Mutating a minibinder against ribosomal protein bL17

The target is large ribosomal subunit protein bL17 from the Patescibacteria group.

Target sequence: MRHRKKKIVLDRKKAPRVALLKNLACQLILYEKIKTTAGKARVLRPLVEKLISRGKIGTLASRRLVASRLPIKSAVKKVFEVLGPRYKERPGGYLRIIKLNPRQGDGAKMALIEFV

Starting binder, 71 residues: HHKKKKKKKLKKLNKKEIKELMREIAKMIIVFFFGPEGYYEYEFEEEEFIEALMEMFEDDGDLEILIELLQ

Predicted starting complex, target first:
Amino acid sequence: MRHRKKKIVLDRKKAPRVALLKNLACQLILYEKIKTTAGKARVLRPLVEKLISRGKIGTLASRRLVASRLPIKSAVKKVFEVLGPRYKERPGGYLRIIKLNPRQGDGAKMALIEFV
Amino acid sequence: HHKKKKKKKLKKLNKKEIKELMREIAKMIIVFFFGPEGYYEYEFEEEEFIEALMEMFEDDGDLEILIELLQ
Repeated sequence: MRHRKKKIVLDRKKAPRVALLKNLACQLILYEKIKTTAGKARVLRPLVEKLISRGKIGTLASRRLVASRLPIKSAVKKVFEVLGPRYKERPGGYLRIIKLNPRQGDGAKMALIEFV
Repeated sequence: HHKKKKKKKLKKLNKKEIKELMREIAKMIIVFFFGPEGYYEYEFEEEEFIEALMEMFEDDGDLEILIELLQ
């Protein structure tokens, strides 16, 4: 058996957790409110807030960068045409996290993450 | 159960070692979202982001799977 723990092998292009985060980010952008686990909400907030900050800048370069990274084109469009302009006067803190009751079944800590 | 077999290997890592792996994953996620230069240009609160990642993977039961894939 090869000792993979001697170095971190990042050749797993099918890492579902990173693809999940991009899909959740797009859903948050499109619907402006999603329910997810508390951990996912905490990770999503800084990622999406920095995307919105790019939308506030609104340059062609920033638009091309975001378009190359997000899988859903309508979410990219919304970042630059709706959310960026909406928060133009706000220096940061575009998202809030509201704790919810634990999920039945597994007791997962749940949260609502939404645009302010 | 495939998670149980991989769970045995994860028990060899202490919390400090897991945190260091999360730091590398955090860098990868930032690059994945913002490209190679995004790591330098976006000031993340790295320790807070790493703690959020650990909570996310622990909450979803994916931490053990991810660590085994990176080993």

All structures and outcomes here are model predictions, and none comes from an experiment.

The first design makes I65E in the binder's last helix, where the isoleucine only grazes the target's R17. The binder with I65E is predicted to be a hit comparable to its parent, the starting sequence. The glutamate forms a salt bridge with target K13, but binder Y42 loses its hydrogen bond to target R54, so gains and losses may cancel. The mutation is not kept.

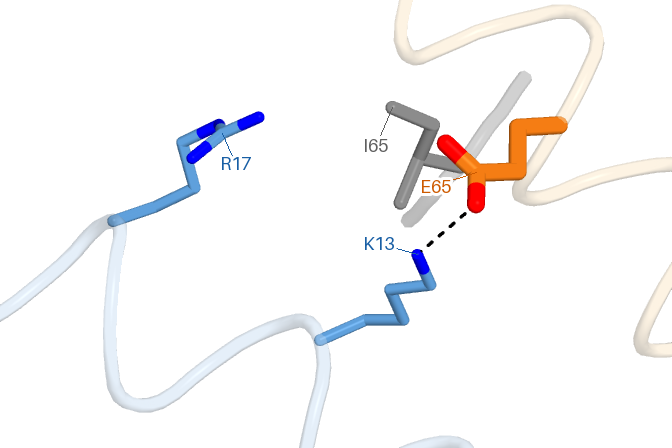
I65E with target K13 and R17, showing the old side chain in gray, the new one in orange and target residues in blue. Throughout, dashed lines are the polar contacts of just the one model drawn; the description keeps to bonds found in a majority of the models.

Next is E68K, reversing a charge in the same helix at a position with no lasting target contact. In this variant, the binder's modelled hold is about the same. The lysine finds no partner either, which probably explains why the charge matters little. The parent stays.

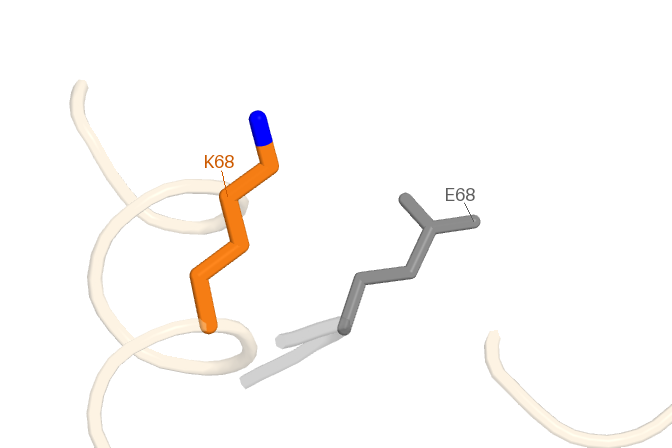
E68K, with the old binder laid onto the new pose and no target residue near enough to draw.

V31W comes together with Q71T. V31, in the binder's second helix, brushes target R69, and the terminal Q71 brushes target K7. Once both are in the sequence, predicted affinity is essentially unchanged. The tryptophan still only skims R69 and the threonine has no steady partner, so the extra bulk at 31 seems to go unused. Neither is kept.

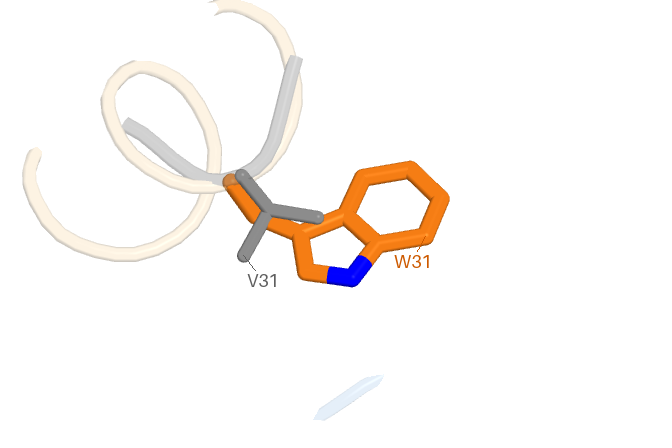
V31W, with no target residue near enough to draw.

F32A shortens a second-helix side chain that rests against target V18 and K22, while its backbone hydrogen-bonds to K22. The binder with F32A is predicted to be a stronger hit and becomes the parent. Alanine keeps the V18 contact and the hydrogen bond, giving up the packing against K22. Binder Y42 also lets go of target R54, so added contacts do not explain the gain. Possibly a small side chain lets the helix sit more comfortably.

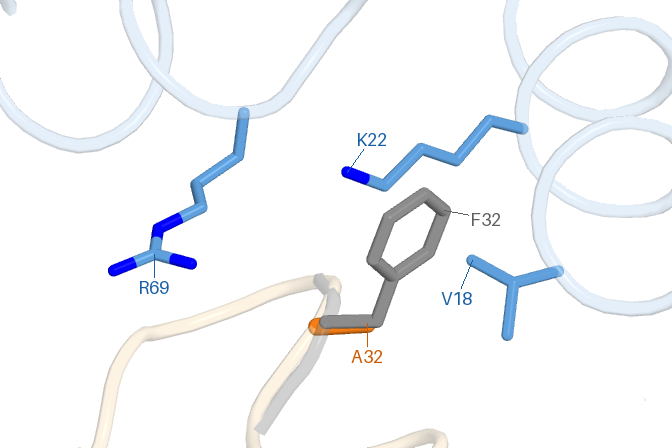
F32A with target V18, K22 and R69.

On this parent, Y42F is combined with I65E. The binder's loop residue Y42 lies against target K50, and I65 now has no regular partner. In the double variant, the computed hold is about unchanged. F42 stays on K50, and binder E65 and D62 both form salt bridges with target K13. Such pairs may add little because water competes well for exposed charges. The parent stays.

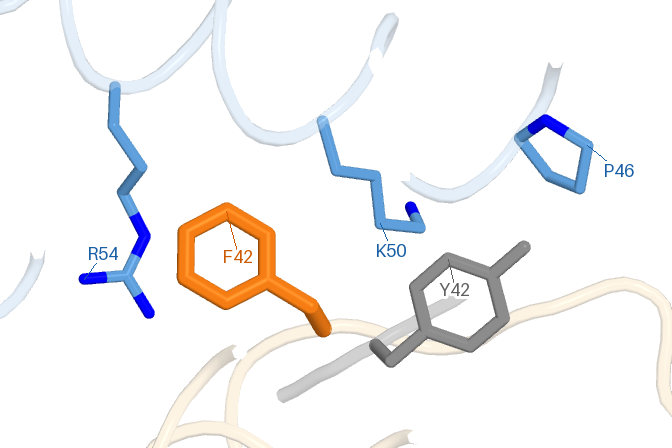
Y42F with target P46, K50 and R54.

F34N puts a polar amide in place of a second-helix ring that sits against target L47, K50 and L51. Once it is in the sequence, predicted affinity is lower. The asparagine still touches K50 and makes a backbone hydrogen bond to target R54, but leaves both leucines. The likely lesson is that a new hydrogen bond does not repay uncovering this greasy patch, and F34 stays.

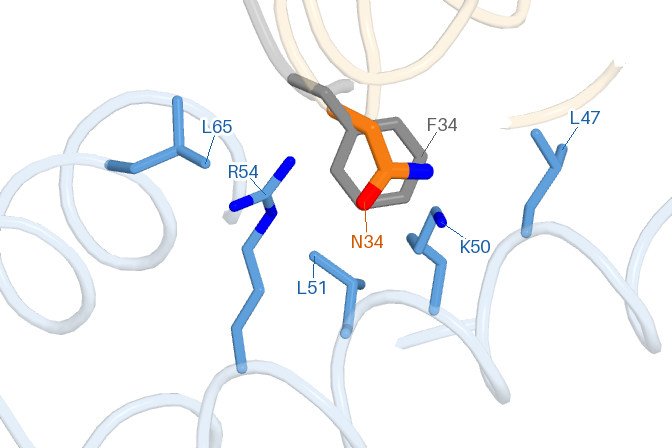
F34N with target L47, K50, L51, R54 and L65.

D62E lengthens an acid in the binder's last helix that pairs with target R17. The binder with D62E is expected to be comparable to the parent. Glutamate makes the same salt bridge, suggesting that the flexible arginine accommodates either length. It is not carried forward.

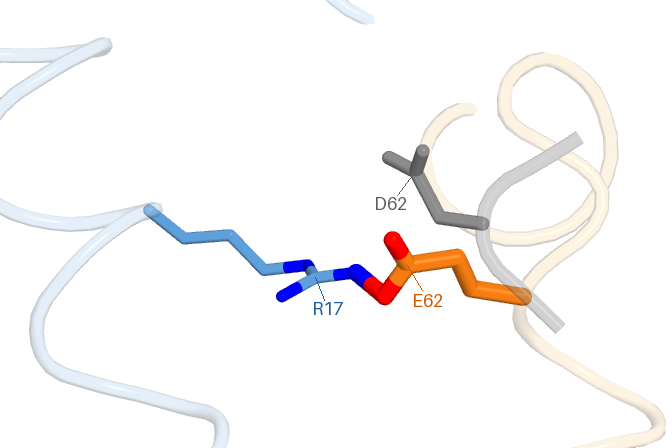
D62E with target R17.

Y42H and D59N change two binder loop residues. Y42 leans on target K50, while D59 hydrogen-bonds to the backbone of target G39 and pairs with K109. In this variant, the modelled hold is again about the same. H42 has no stable contact, N59 only grazes K109, and the salt bridges from binder E55, D60 and D62 disappear. Binder F44 gains contact with target L47 and K50, which may compensate, or those charge pairs may simply be dispensable. The parent stays.

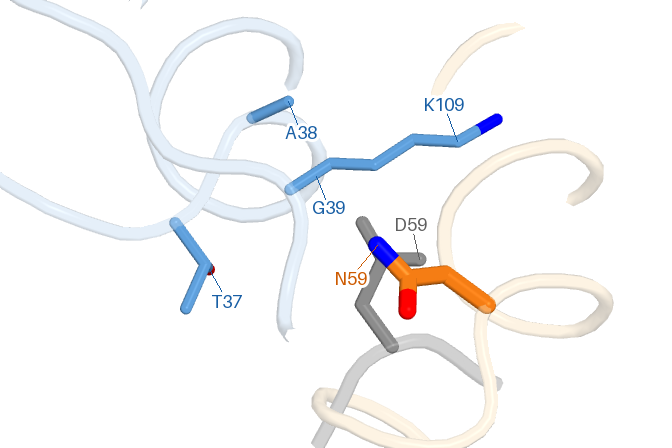
D59N with target T37, A38, G39 and K109.

A32L is paired with E68N. Binder A32 touches target V18 and hydrogen-bonds to K22 through its backbone, while E68 has no steady partner. Once both are in, predicted affinity is much lower, and the pair is dropped. L32 keeps alanine's contacts and N68 makes none, but binder I29 loses target L47. Since alanine also beat phenylalanine, bulk at 32 may hinder the seating of the helix. That would not explain so large a drop by size alone, and E68N could contribute.

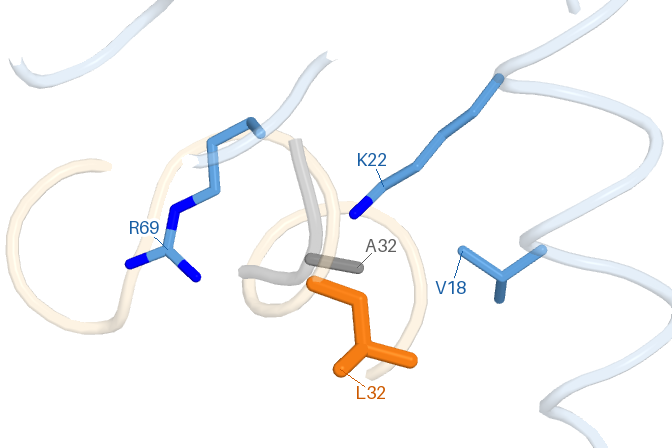
A32L with target V18, K22 and R69.

Next come M56F and D59L. M56, in the binder's fourth helix, reaches target R17, L21, G39, K40 and V43, and D59 has its polar links to G39 and K109. The binder with both is predicted to be a weaker hit, so the parent stays. The pose shifts, F56 retains only G39 and V43, and L59 rests on target A38. A rigid ring may follow this surface less well than flexible methionine. The earlier tolerance of D59N also points toward position 56, but neither mutation is tested alone.

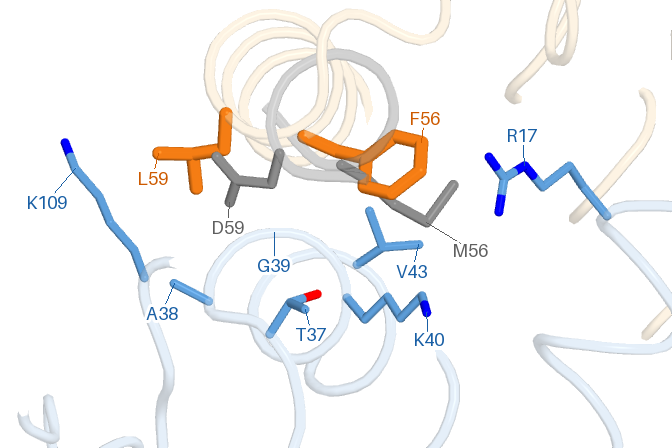
M56F and D59L with target R17, T37, A38, G39, K40, V43 and K109.

Y42F by itself removes the hydroxyl from the binder ring lying against target K50. In this variant, the computed hold is about unchanged. The phenylalanine keeps K50 and also reaches target P46 and L47. With histidine also tolerated in a double mutant, this position looks permissive. The tyrosine is retained.

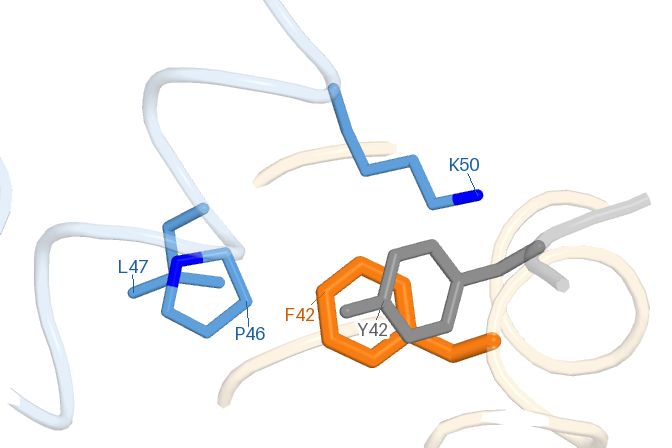
Y42F with target P46, L47 and K50.

F33L and F49I replace two binder rings with aliphatic side chains. F33, in the second helix, contacts target L21, K22, A25, L47 and L51, and F49, in the fourth, covers V43, P46 and L47. Once both are in, predicted affinity falls sharply. The pose moves, with L33 holding only K22 and L47, and I49 only P46. The smaller residues probably underfill the hydrophobic surface between the target's helices, though the loss cannot be divided between them. Both phenylalanines stay.

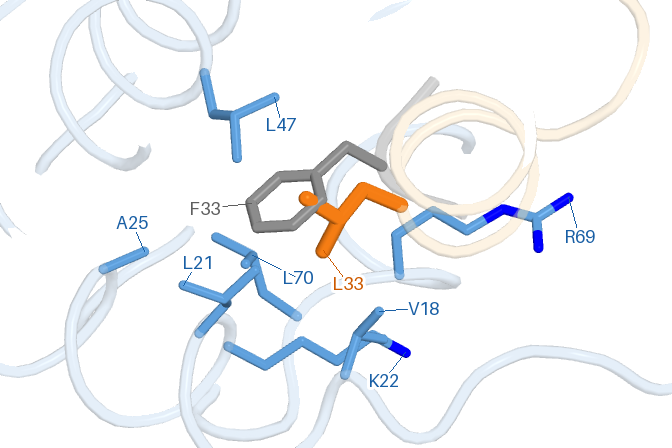
F33L with target V18, L21, K22, A25, L47, R69 and L70.

F57W enlarges a fourth-helix ring that rests on target R17. The binder with F57W is predicted to be comparable to the parent. The tryptophan makes no lasting contact, the pose shifts, and binder D62 swaps target R17 for K40. Ring contact with R17 therefore seems optional. The mutation is not kept.

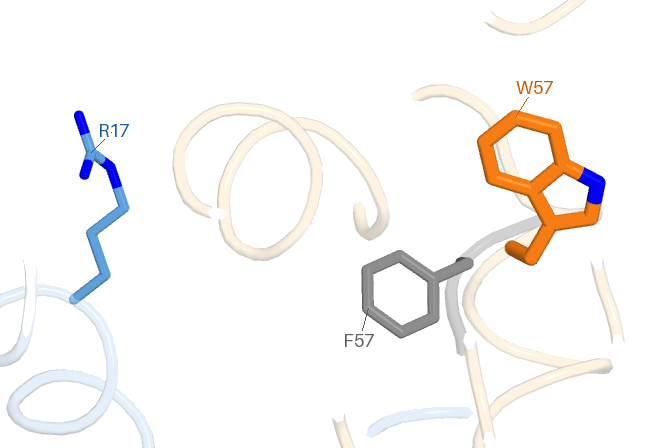
F57W with target R17.

I29R introduces a positive charge where the binder's second helix meets target L21 and L47. In this variant, the predicted hold is far weaker, and it is discarded. The model cannot place the binder reliably, so there are no new contacts to interpret. Burying arginine against leucines is presumably costly, especially on a target already rich in positive charge.

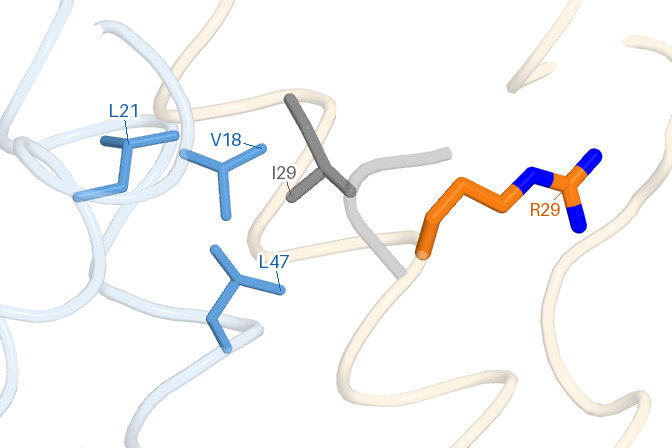
I29R laid onto the parent's pose, with target V18, L21 and L47.

K8E comes with E41T. K8, in the binder's first helix, has no steady target contact. E41, in the third, makes a backbone hydrogen bond to target K50 and a salt bridge with R54. Once both are in, predicted affinity is higher, and this becomes the parent. E8 still has no partner and T41 only skims R54. The pose shifts, and binder D62 now hydrogen-bonds to target T37 and pairs with K40, while binder E55, D59 and D60 each lose a polar link. The new seating may help, as may reducing the positive charge of the lysine-rich first helix, but neither mutation can be credited alone.

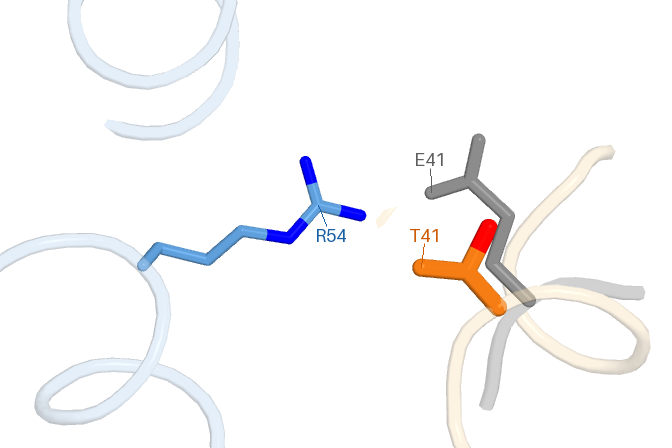
E41T with target R54.

M28E changes a second-helix residue with no regular target contact in this parent. The binder with M28E is predicted to be a weaker hit and is dropped. The glutamate does form a salt bridge with target K14, but the pose shifts and binder D62 loses T37 and K40. The new pair may draw the binder out of a better arrangement.

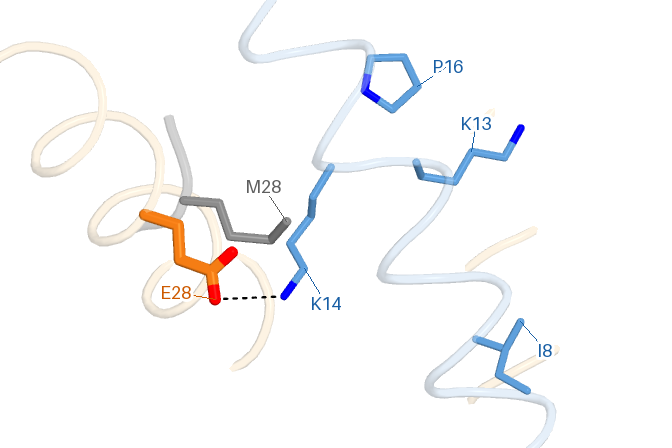
M28E with target I8, K13, K14 and P16.

I65W enlarges a binder residue that now sits against target L20. In this variant, the modelled hold is weaker, so the parent stays. The tryptophan leaves L20 and only brushes target K13 and P16, and binder D62 again loses T37 and K40. Glutamate was tolerated here when position 65 had little contact, so the cost may come from bulk disturbing the last helix in its current pose.

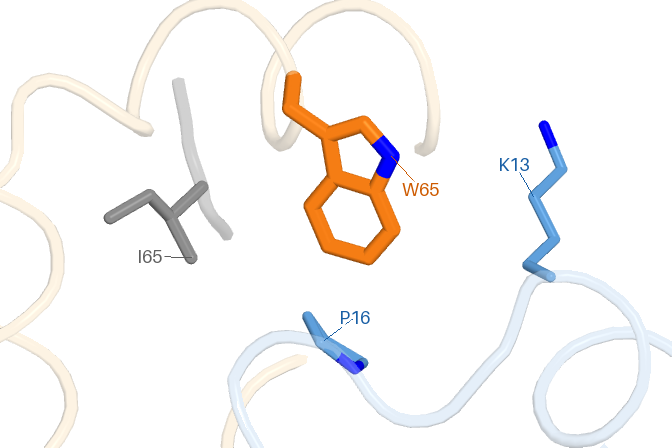
I65W, with the old binder laid onto the new pose, beside target K13 and P16.

The best design overall carries K8E, F32A and E41T. It is predicted to bind far better than the start, with a confidently modelled interface.

Final binder: HHKKKKKEKLKKLNKKEIKELMREIAKMIIVAFFGPEGYYTYEFEEEEFIEALMEMFEDDGDLEILIELLQ

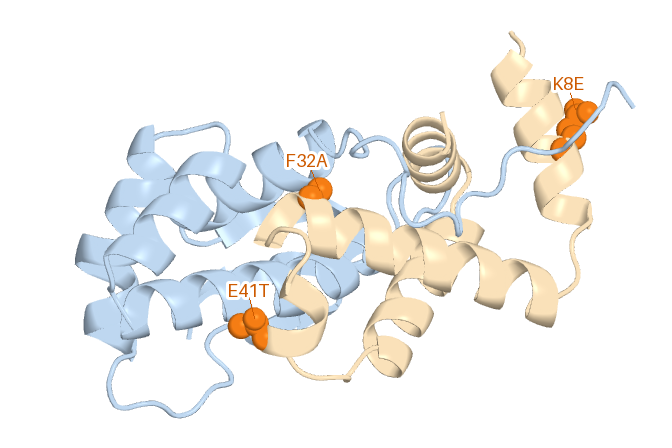
The final complex, with the target in pale blue, the binder in pale orange and side chains that differ from the start as orange spheres.

For this target, the predictions favor a hydrophobic center covering its L21, V43, L47 and L51. Binder I29 and F34 have the most direct support, since a charged or polar replacement lowers predicted affinity. Rings at binder 33 and 49 and methionine at 56 also look important, on the evidence of double mutants. Binder position 32 does best with alanine, which touches target V18 and preserves the backbone hydrogen bond to K22.

Around that center, the predictions favor an acid at binder 62 near target T37 and K40, and a modest hydrophobic residue at 65 against target L20. Binder positions 31, 42, 57 and 68 tolerate at least some change. They argue against putting polar groups on the target's leucines, shrinking the central rings together, adding bulk at 32 or 65, and chasing peripheral salt bridges simply because the target is basic.